# Redesigning a minibinder for a DUF4375 domain-containing protein

The target was a DUF4375 domain-containing protein from Eubacteriales, possibly represented here by a single domain.

Target sequence: MTYNAINELIASAESSGHENFWNYDGEIFMLFYDKFQYTPYADIPDTAFMYMEINNWQGMSVRCGVWQYYESGSFQKGKFERVISFLKTNGEKEMADIYACGIHDYANEKYQQNFDYPEEWFDETERVDKWISDYEKYIFKWMYDLIIAHKSDVLALGEA

Starting minibinder: MRRRRRRRGEREEFYRLADLLYYQLKRNLSKEDYYDAMDEVKRLFRKDKPEKAEKVLREYAKKTKEPEKIEELIDLLFEYV

Backbone model:
Amino acid sequence: MTYNAINELIASAESSGHENFWNYDGEIFMLFYDKFQYTPYADIPDTAFMYMEINNWQGMSVRCGVWQYYESGSFQKGKFERVISFLKTNGEKEMADIYACGIHDYANEKYQQNFDYPEEWFDETERVDKWISDYEKYIFKWMYDLIIAHKSDVLALGEA
Amino acid sequence: MRRRRRRRGEREEFYRLADLLYYQLKRNLSKEDYYDAMDEVKRLFRKDKPEKAEKVLREYAKKTKEPEKIEELIDLLFEYV
């Protein structure tokens, strides 16, 4: 996508406000996904990394249950710690605490044949799912604020 | 009643195809339709009814401007279900 097209998208999202961010969120996510889908997570810049991770956390809660986010991410060493650290550093202790509740040893070799994860892990991710649902507007405002505060980083994804 | 994956590579491909499918649906549906579809699909997968979940996804795909493209993603994804 060209720099001008990204600039128009971000300008439209900003002028529409955080309550309408859902209407822009899918296209903005795909911008980052197209750029970084093969990039090692440790090499993804903070804005892109955090937007994509929180977007997937919320999105996977909606579409399949958030336990799959934690299952998938458990193979990526240091990913959850990076998310939690960013949230805490930026004053989001409550979101960091609820996010941490779903972290479990899904990658343990003993589960890789039958996927027979402990049932209590699902009780914990269902609590996370409920928080995500109850705080949907908060999460979308958080993502909006992140993108708008760092729009120069988003524009840098564009081609000249 | 968890979904099973035969191999790690198949699990990774399932998640990749799911991301592509669901973000294409998100771009092409109203917020209300997207959330209604996802609530129903999620519930059906939890009840171990993947064939019914697939039918729901195909019904919502028909509401989009690109149903053939989205139905191809559904076809690919459900090879791993």

All structures and binding outcomes below were computed, not measured.

## Design 1

Substitutions R3K, Y34Q and K42Y gave a design that badly underperformed the starting binder, the first incumbent, in silico. In that incumbent, Tyr34 rested against target Trp22, while Lys42 hydrogen-bonded to the backbone of target Ser61 and Val62. Losing either interaction could have mattered, but the variant yielded no reliable complex to inspect.

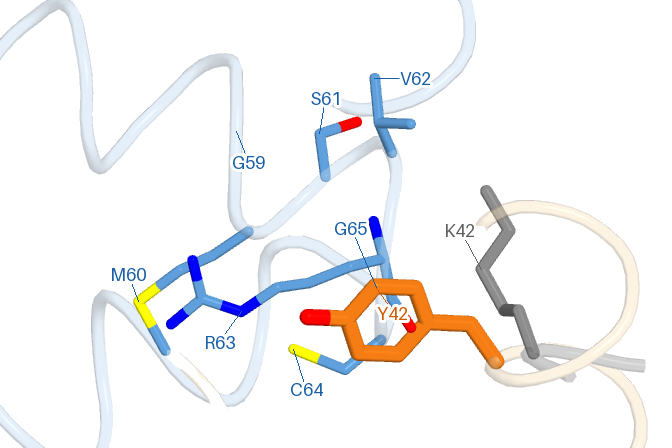
K42Y overlaid on the earlier pose beside target residues Gly59 to Gly65, with the old side chain gray, the new one orange and the target blue. Only one of the repeated predictions is pictured each time, with dashes for its possible hydrogen bonds; the discussion ignores those that don't recur across predictions.

## Design 2

With R5V, K42F and E59K, the modelled interaction became much weaker. Phe42 lay against target Cys64 and Gly65, but its ring could not donate the hydrogen bonds that lysine had made to backbone carbonyls, a plausible cause of the decline. Val5 packed against target Phe115, and binder position 59 stayed clear of the interface.

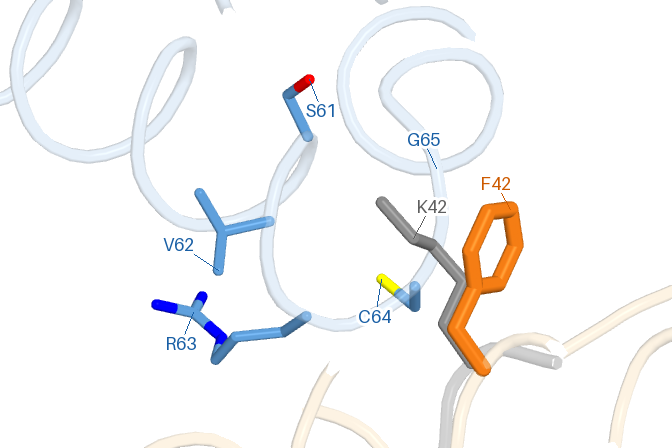
K42F beside target residues Ser61 to Gly65.

## Design 3

The combination F14L, Y23H and L29F was predicted to bind about as well as the incumbent. His23 preserved tyrosine's contact with target Phe29 and its hydrogen bond to target Asn55, although it no longer packed against Met30. The binder's new Phe29 gained a backbone hydrogen bond with target Trp22. Gains and losses may have balanced, and the incumbent stayed.

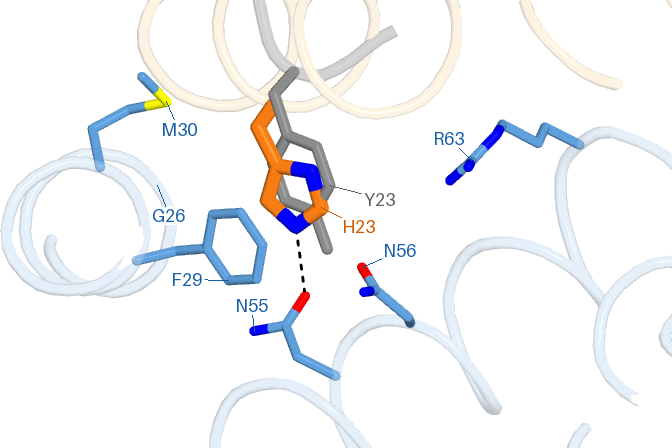
Y23H near target Phe29, Met30 and Asn55.

## Design 4

Introducing R5M, Y22F and K42T greatly weakened the modelled interaction. Phe22 still packed against target Arg63, and Met5 only grazed the target. Thr42 hydrogen-bonded to the backbone of Arg63 instead of Ser61 and Val62, suggesting that a short hydroxyl side chain could not replace lysine's long reach, although that substitution was not tested alone.

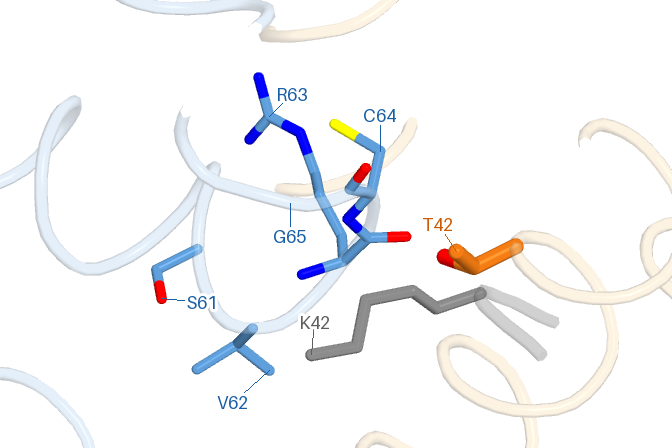
K42T beside target Ser61, Val62, Arg63 and Cys64.

## Design 5

A design carrying R2A, L20E and P50N outperformed the incumbent in silico and replaced it. Glu20 gave up leucine's packing against target Tyr33, and neither Ala2 nor Asn50 made a lasting contact. Elsewhere, binder Lys26 gained a hydrogen bond to the backbone of target Trp22, and binder Tyr23 shifted from target Phe29 and Asn55 toward Gly26. These contacts did not readily explain the gain.

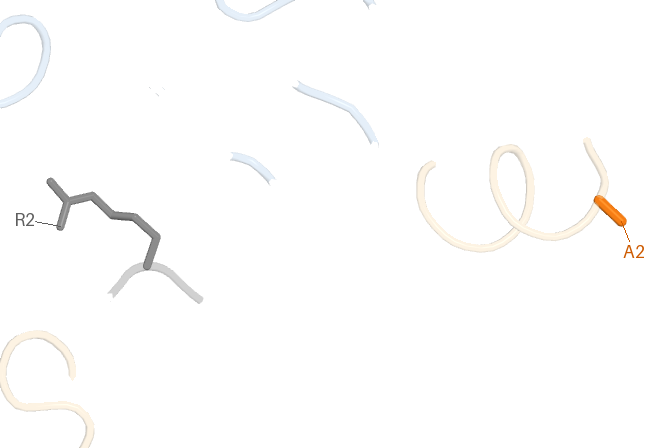
R2A, with the old binder overlaid on the new pose and no target residue near enough to draw.

## Design 6

The substitutions Y15R, A18D and R27E were predicted to make binding worse. Tyr15 had nestled among target Met60, Gln68 and Ser72 and hydrogen-bonded to Glu71, whereas Arg15 only brushed the surface. Reversing the charge at binder position 27 removed a salt bridge to the target's Glu27. Asp18 formed a new one with target Arg63, apparently too little to compensate.

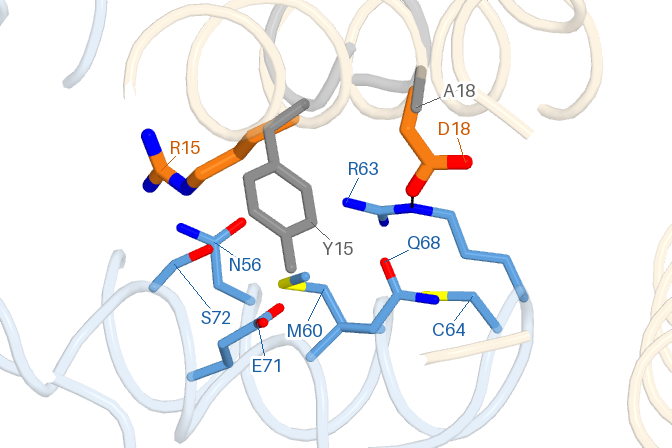
Y15R and A18D near target Met60, Arg63, Gln68, Glu71 and Ser72.

## Design 7

Together, Y15K, Y23R and M38E underperformed the incumbent by a wide margin in silico, and no dependable binding mode emerged. Each put a charge in place of a packing side chain: Tyr15 had contacted target Met60, Tyr23 target Gly26 and Met30, and Met38 target Val62 and Arg63. So much lost nonpolar contact probably contributed.

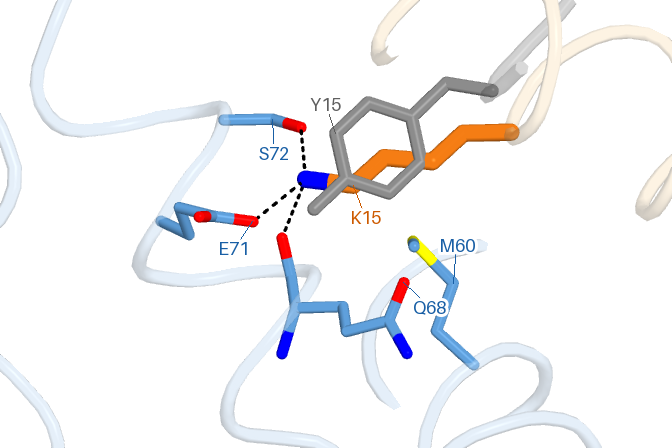
Y15K near target Met60, Gln68, Glu71 and Ser72.

## Design 8

Predicted binding was far worse after Y22E, K26T and S30N, and the binder could not be placed with confidence. Tyr22 had lain against target Arg63, while Lys26 had packed on target Trp22 and paired with Asp25. Threonine, short and uncharged, could not supply that salt bridge, although the aromatic ring's removal may also have counted.

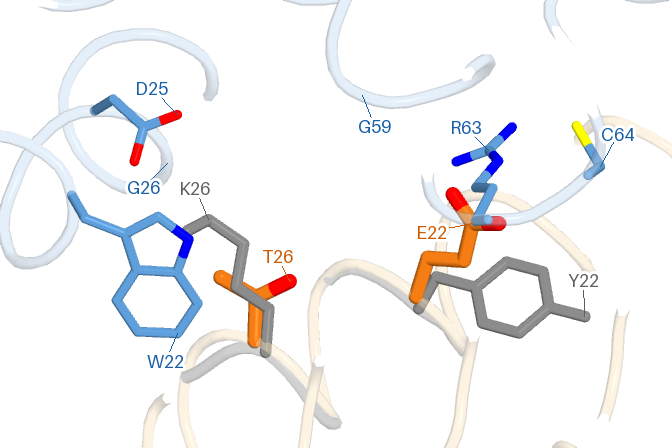
K26T and Y22E overlaid on the earlier pose near target Trp22, Asp25 and Arg63.

## Design 9

The single substitution R3P weakened the modelled interaction. Neither arginine nor proline held a steady contact from this position in the binder's N-terminal loop, so the contacts offered no explanation. Proline may have restricted the loop, or the lost positive charge may have mattered against an acidic target.

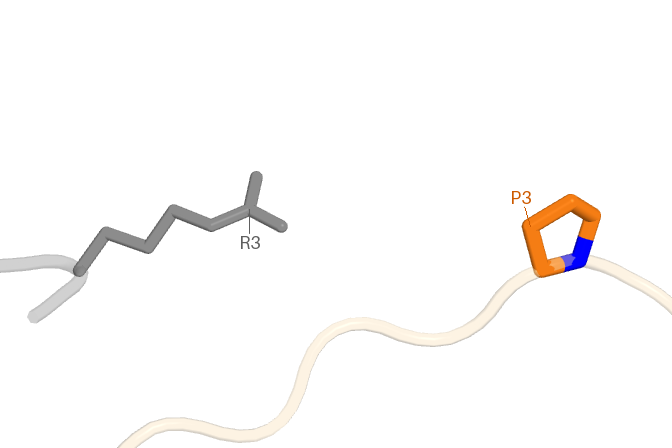
R3P, with the old binder overlaid on the new pose and no target residue within drawing range.

## Design 10

With Y22L, K31R and R46K, the design was predicted to bind much worse, and its placement was uncertain. In the incumbent, Lys31 packed against target Trp22 and paired with Glu136, and Arg46 paired with target Glu126. Both replacements kept their charge, so suspicion fell on their altered shapes or on the loss of the Tyr22 ring beside target Arg63.

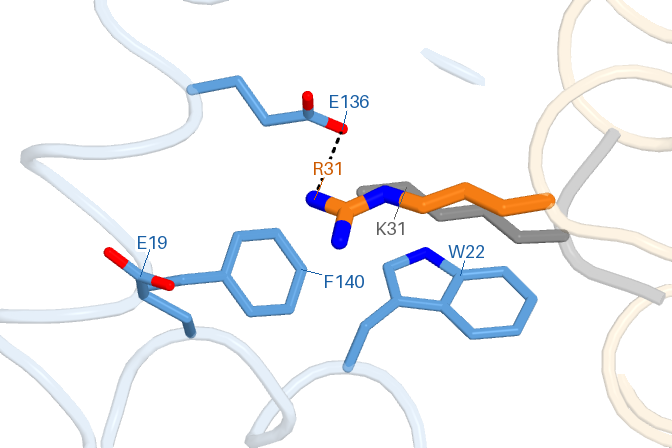
K31R near target Trp22, Glu136 and Phe140.

## Design 11

Combining R3L, F14R and A18L produced a binder that underperformed in silico. Phe14 and Ala18 had only skimmed target Gln68 and Arg63, respectively, and none of the new side chains engaged the target steadily. Binder Tyr35 lost its hydrogen bond to target Gln58, hinting at an indirect effect.

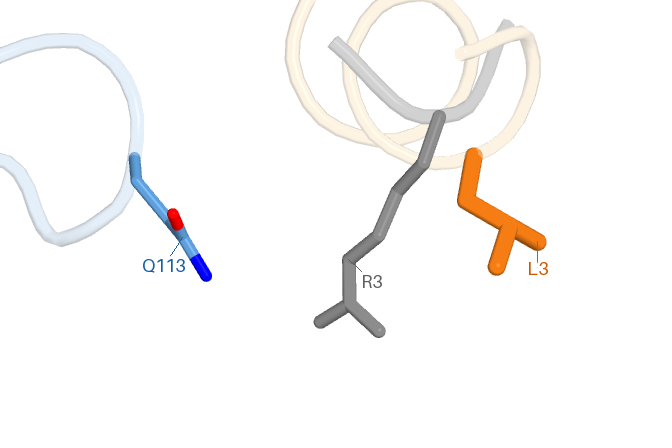
R3L near target Gln113.

## Design 12

The modelled interaction grew stronger with R6K, D19V and Q24N, and this design became the incumbent. Asp19 had formed a salt bridge with target Arg63; Val19 instead packed against target Phe29 and Tyr33, aromatic neighbors well suited to a nonpolar side chain. Binder Arg16 also gained hydrogen bonds to target Gln37 and Tyr38. Lys6 and Asn24 made no persistent contact, leaving valine the likeliest, though unproven, contributor.

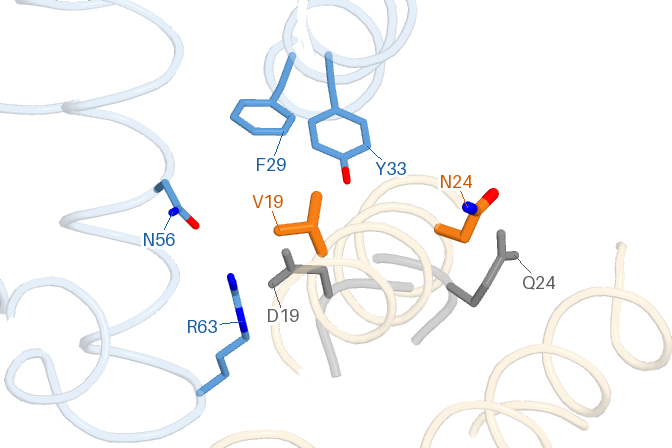
D19V and Q24N, shown with target Phe29, Tyr33, Asn56 and Arg63.

## Design 13

On its own, R5V left predicted binding essentially unchanged and was not retained. Arg5 had grazed target Phe115, and Val5 merely grazed Trp67 and Gln68, consistent with a loop position that contributed little.

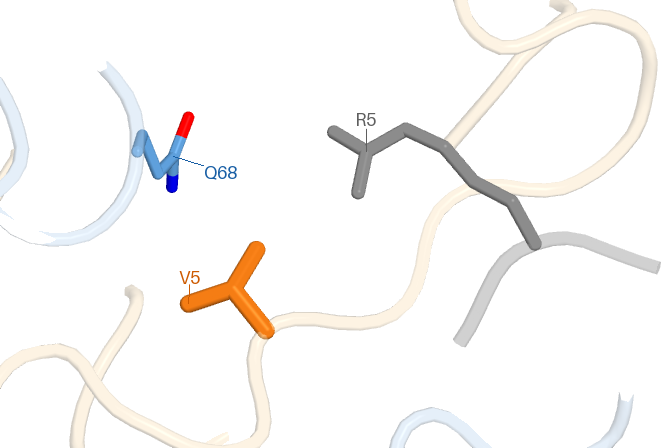
R5V near target Gln68, with the old binder overlaid on the new pose.

## Design 14

The set R16H, K26N and L29P severely underperformed the incumbent in silico, with no trustworthy complex. Histidine shortened the side chain that had reached target Gln37 and Tyr38, and asparagine removed the charge that had paired with target Asp25. Proline might also have distorted the loop between the binder's first two helices.

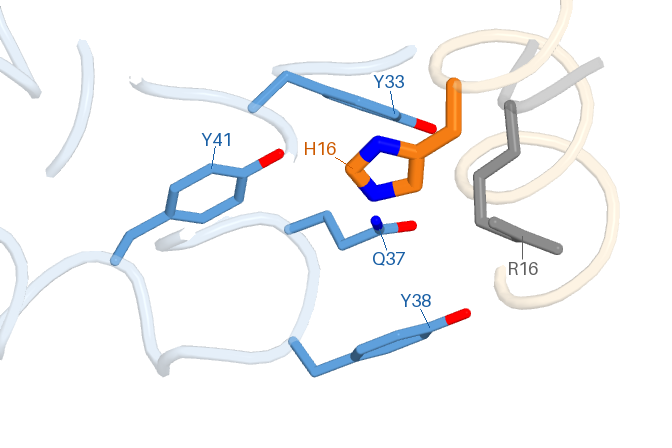
R16H near target Tyr33, Gln37, Tyr38 and Tyr41.

## Design 15

After M1I, R4S and R46W, the modelled interaction was about as strong as before, and the incumbent remained. Trp46 packed against target Trp67 and Phe122, and Ile1 against target Gln68, while Ser4 lost a faint contact with target Phe115. Extra packing at the periphery brought no evident net benefit.

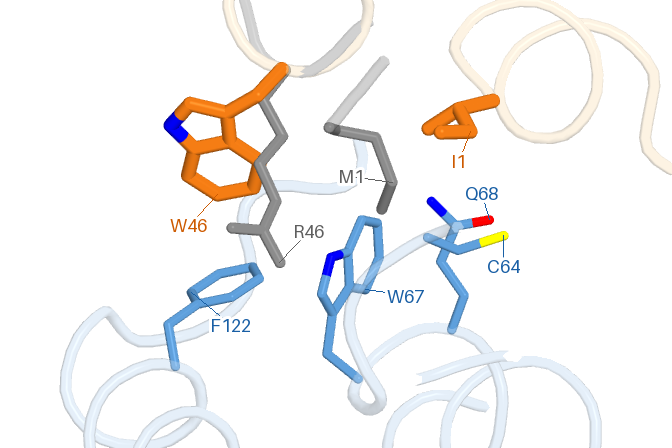
M1I and R46W near target Trp67, Gln68 and Phe122, with the old binder overlaid on the new pose.

## Design 16

A binder bearing R16I, K26R and M38S was predicted to bind worse. Arg26 kept the salt bridge to target Asp25 and extended to Phe140. However, Ile16 lost arginine's hydrogen bonds, and the small Ser38 touched target Val62 but no longer Arg63. Binder Arg11 and Tyr15 also lost hydrogen bonds to target Gln112 and Glu71, respectively. These losses presumably outweighed the gains.

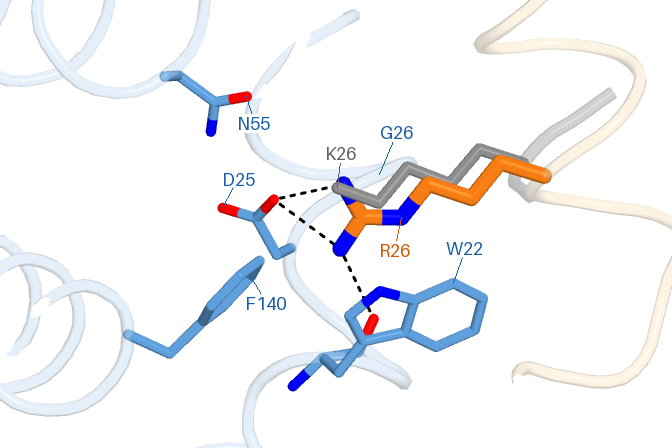
K26R near target Trp22, Asp25 and Phe140.

## Design 17

Introduced alone, A18D outperformed the incumbent in silico and was carried forward. Alanine had made no steady contact, whereas Asp18 packed against target Arg63 and formed a salt bridge, restoring the acidic partner that Arg63 had lost with D19V. Binder Glu20 gained a hydrogen bond to target Tyr33, while binder Arg16 let go of target Gln37 and Tyr38. The result suggested that the accompanying substitutions had caused the decline in Design 6.

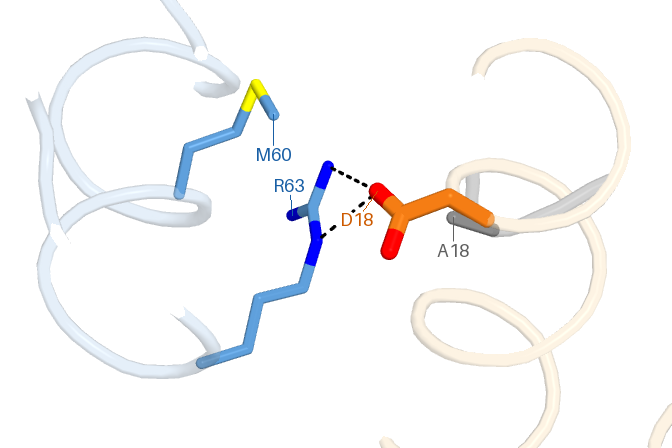
A18D beside target Met60 and Arg63.

## Design 18

With R11E, D18E and K26Y, the modelled interaction became weaker. Glu18 maintained the salt bridge to target Arg63, so the other substitutions were likelier causes. Arg11 had packed against target Phe75 and Phe115 and hydrogen-bonded to Gln112, but Glu11 only brushed Phe75. Tyr26 still packed on target Trp22, yet offered Asp25 a neutral hydrogen bond in place of a salt bridge.

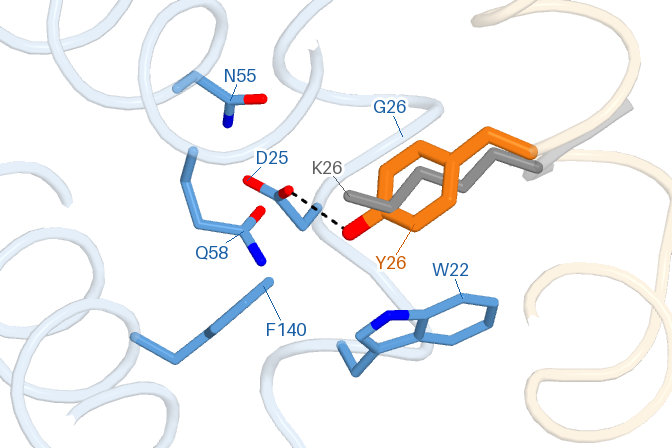
K26Y near target Trp22, Asp25 and Gly26.

## The final design

Design 17 was the best overall. It carried R2A, R6K, A18D, D19V, L20E, Q24N and P50N, had a confidently modelled interface, and was predicted to bind far better than the starting minibinder.

Final sequence: MARRRKRRGEREEFYRLDVELYYNLKRNLSKEDYYDAMDEVKRLFRKDKNEKAEKVLREYAKKTKEPEKIEELIDLLFEYV

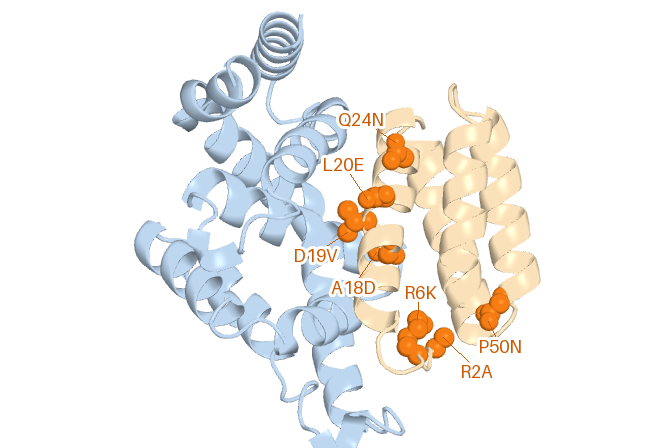
The final complex, with the target pale blue, the binder pale orange and the side chains that differ from the start as orange spheres.

## What the predictions favor

Along the binder's first helix, the predictions favored an acid at position 18 facing target Arg63, the only gain traced to a single substitution. Other preferences were inferred from contacts and combined changes: a nonpolar residue at 19 against target Phe29 and Tyr33, arginine at 11 against target Phe75 and Phe115, and tyrosines at 15 and 22 against target Met60 and Arg63, respectively. Position 23 suited a polar ring, tyrosine or histidine, beside target Asn55. Positive side chains at 26 and 27 matched target Asp25 and Glu27.

On the second helix, the favored design kept Lys31, Tyr34 and Tyr35 around target Trp22, Met38 against target Val62 and Arg63, and Lys42 bonded to the target backbone at Ser61 and Val62.

Every design that replaced binder Tyr15, Tyr22, Lys26, Met38 or Lys42 was predicted to bind worse, although always with other substitutions present. The models therefore argued against shortening these side chains, putting charges in place of the packing residues, or removing the lysines' charge. They also disfavored proline at position 3, even though that site had no steady contact when it was changed.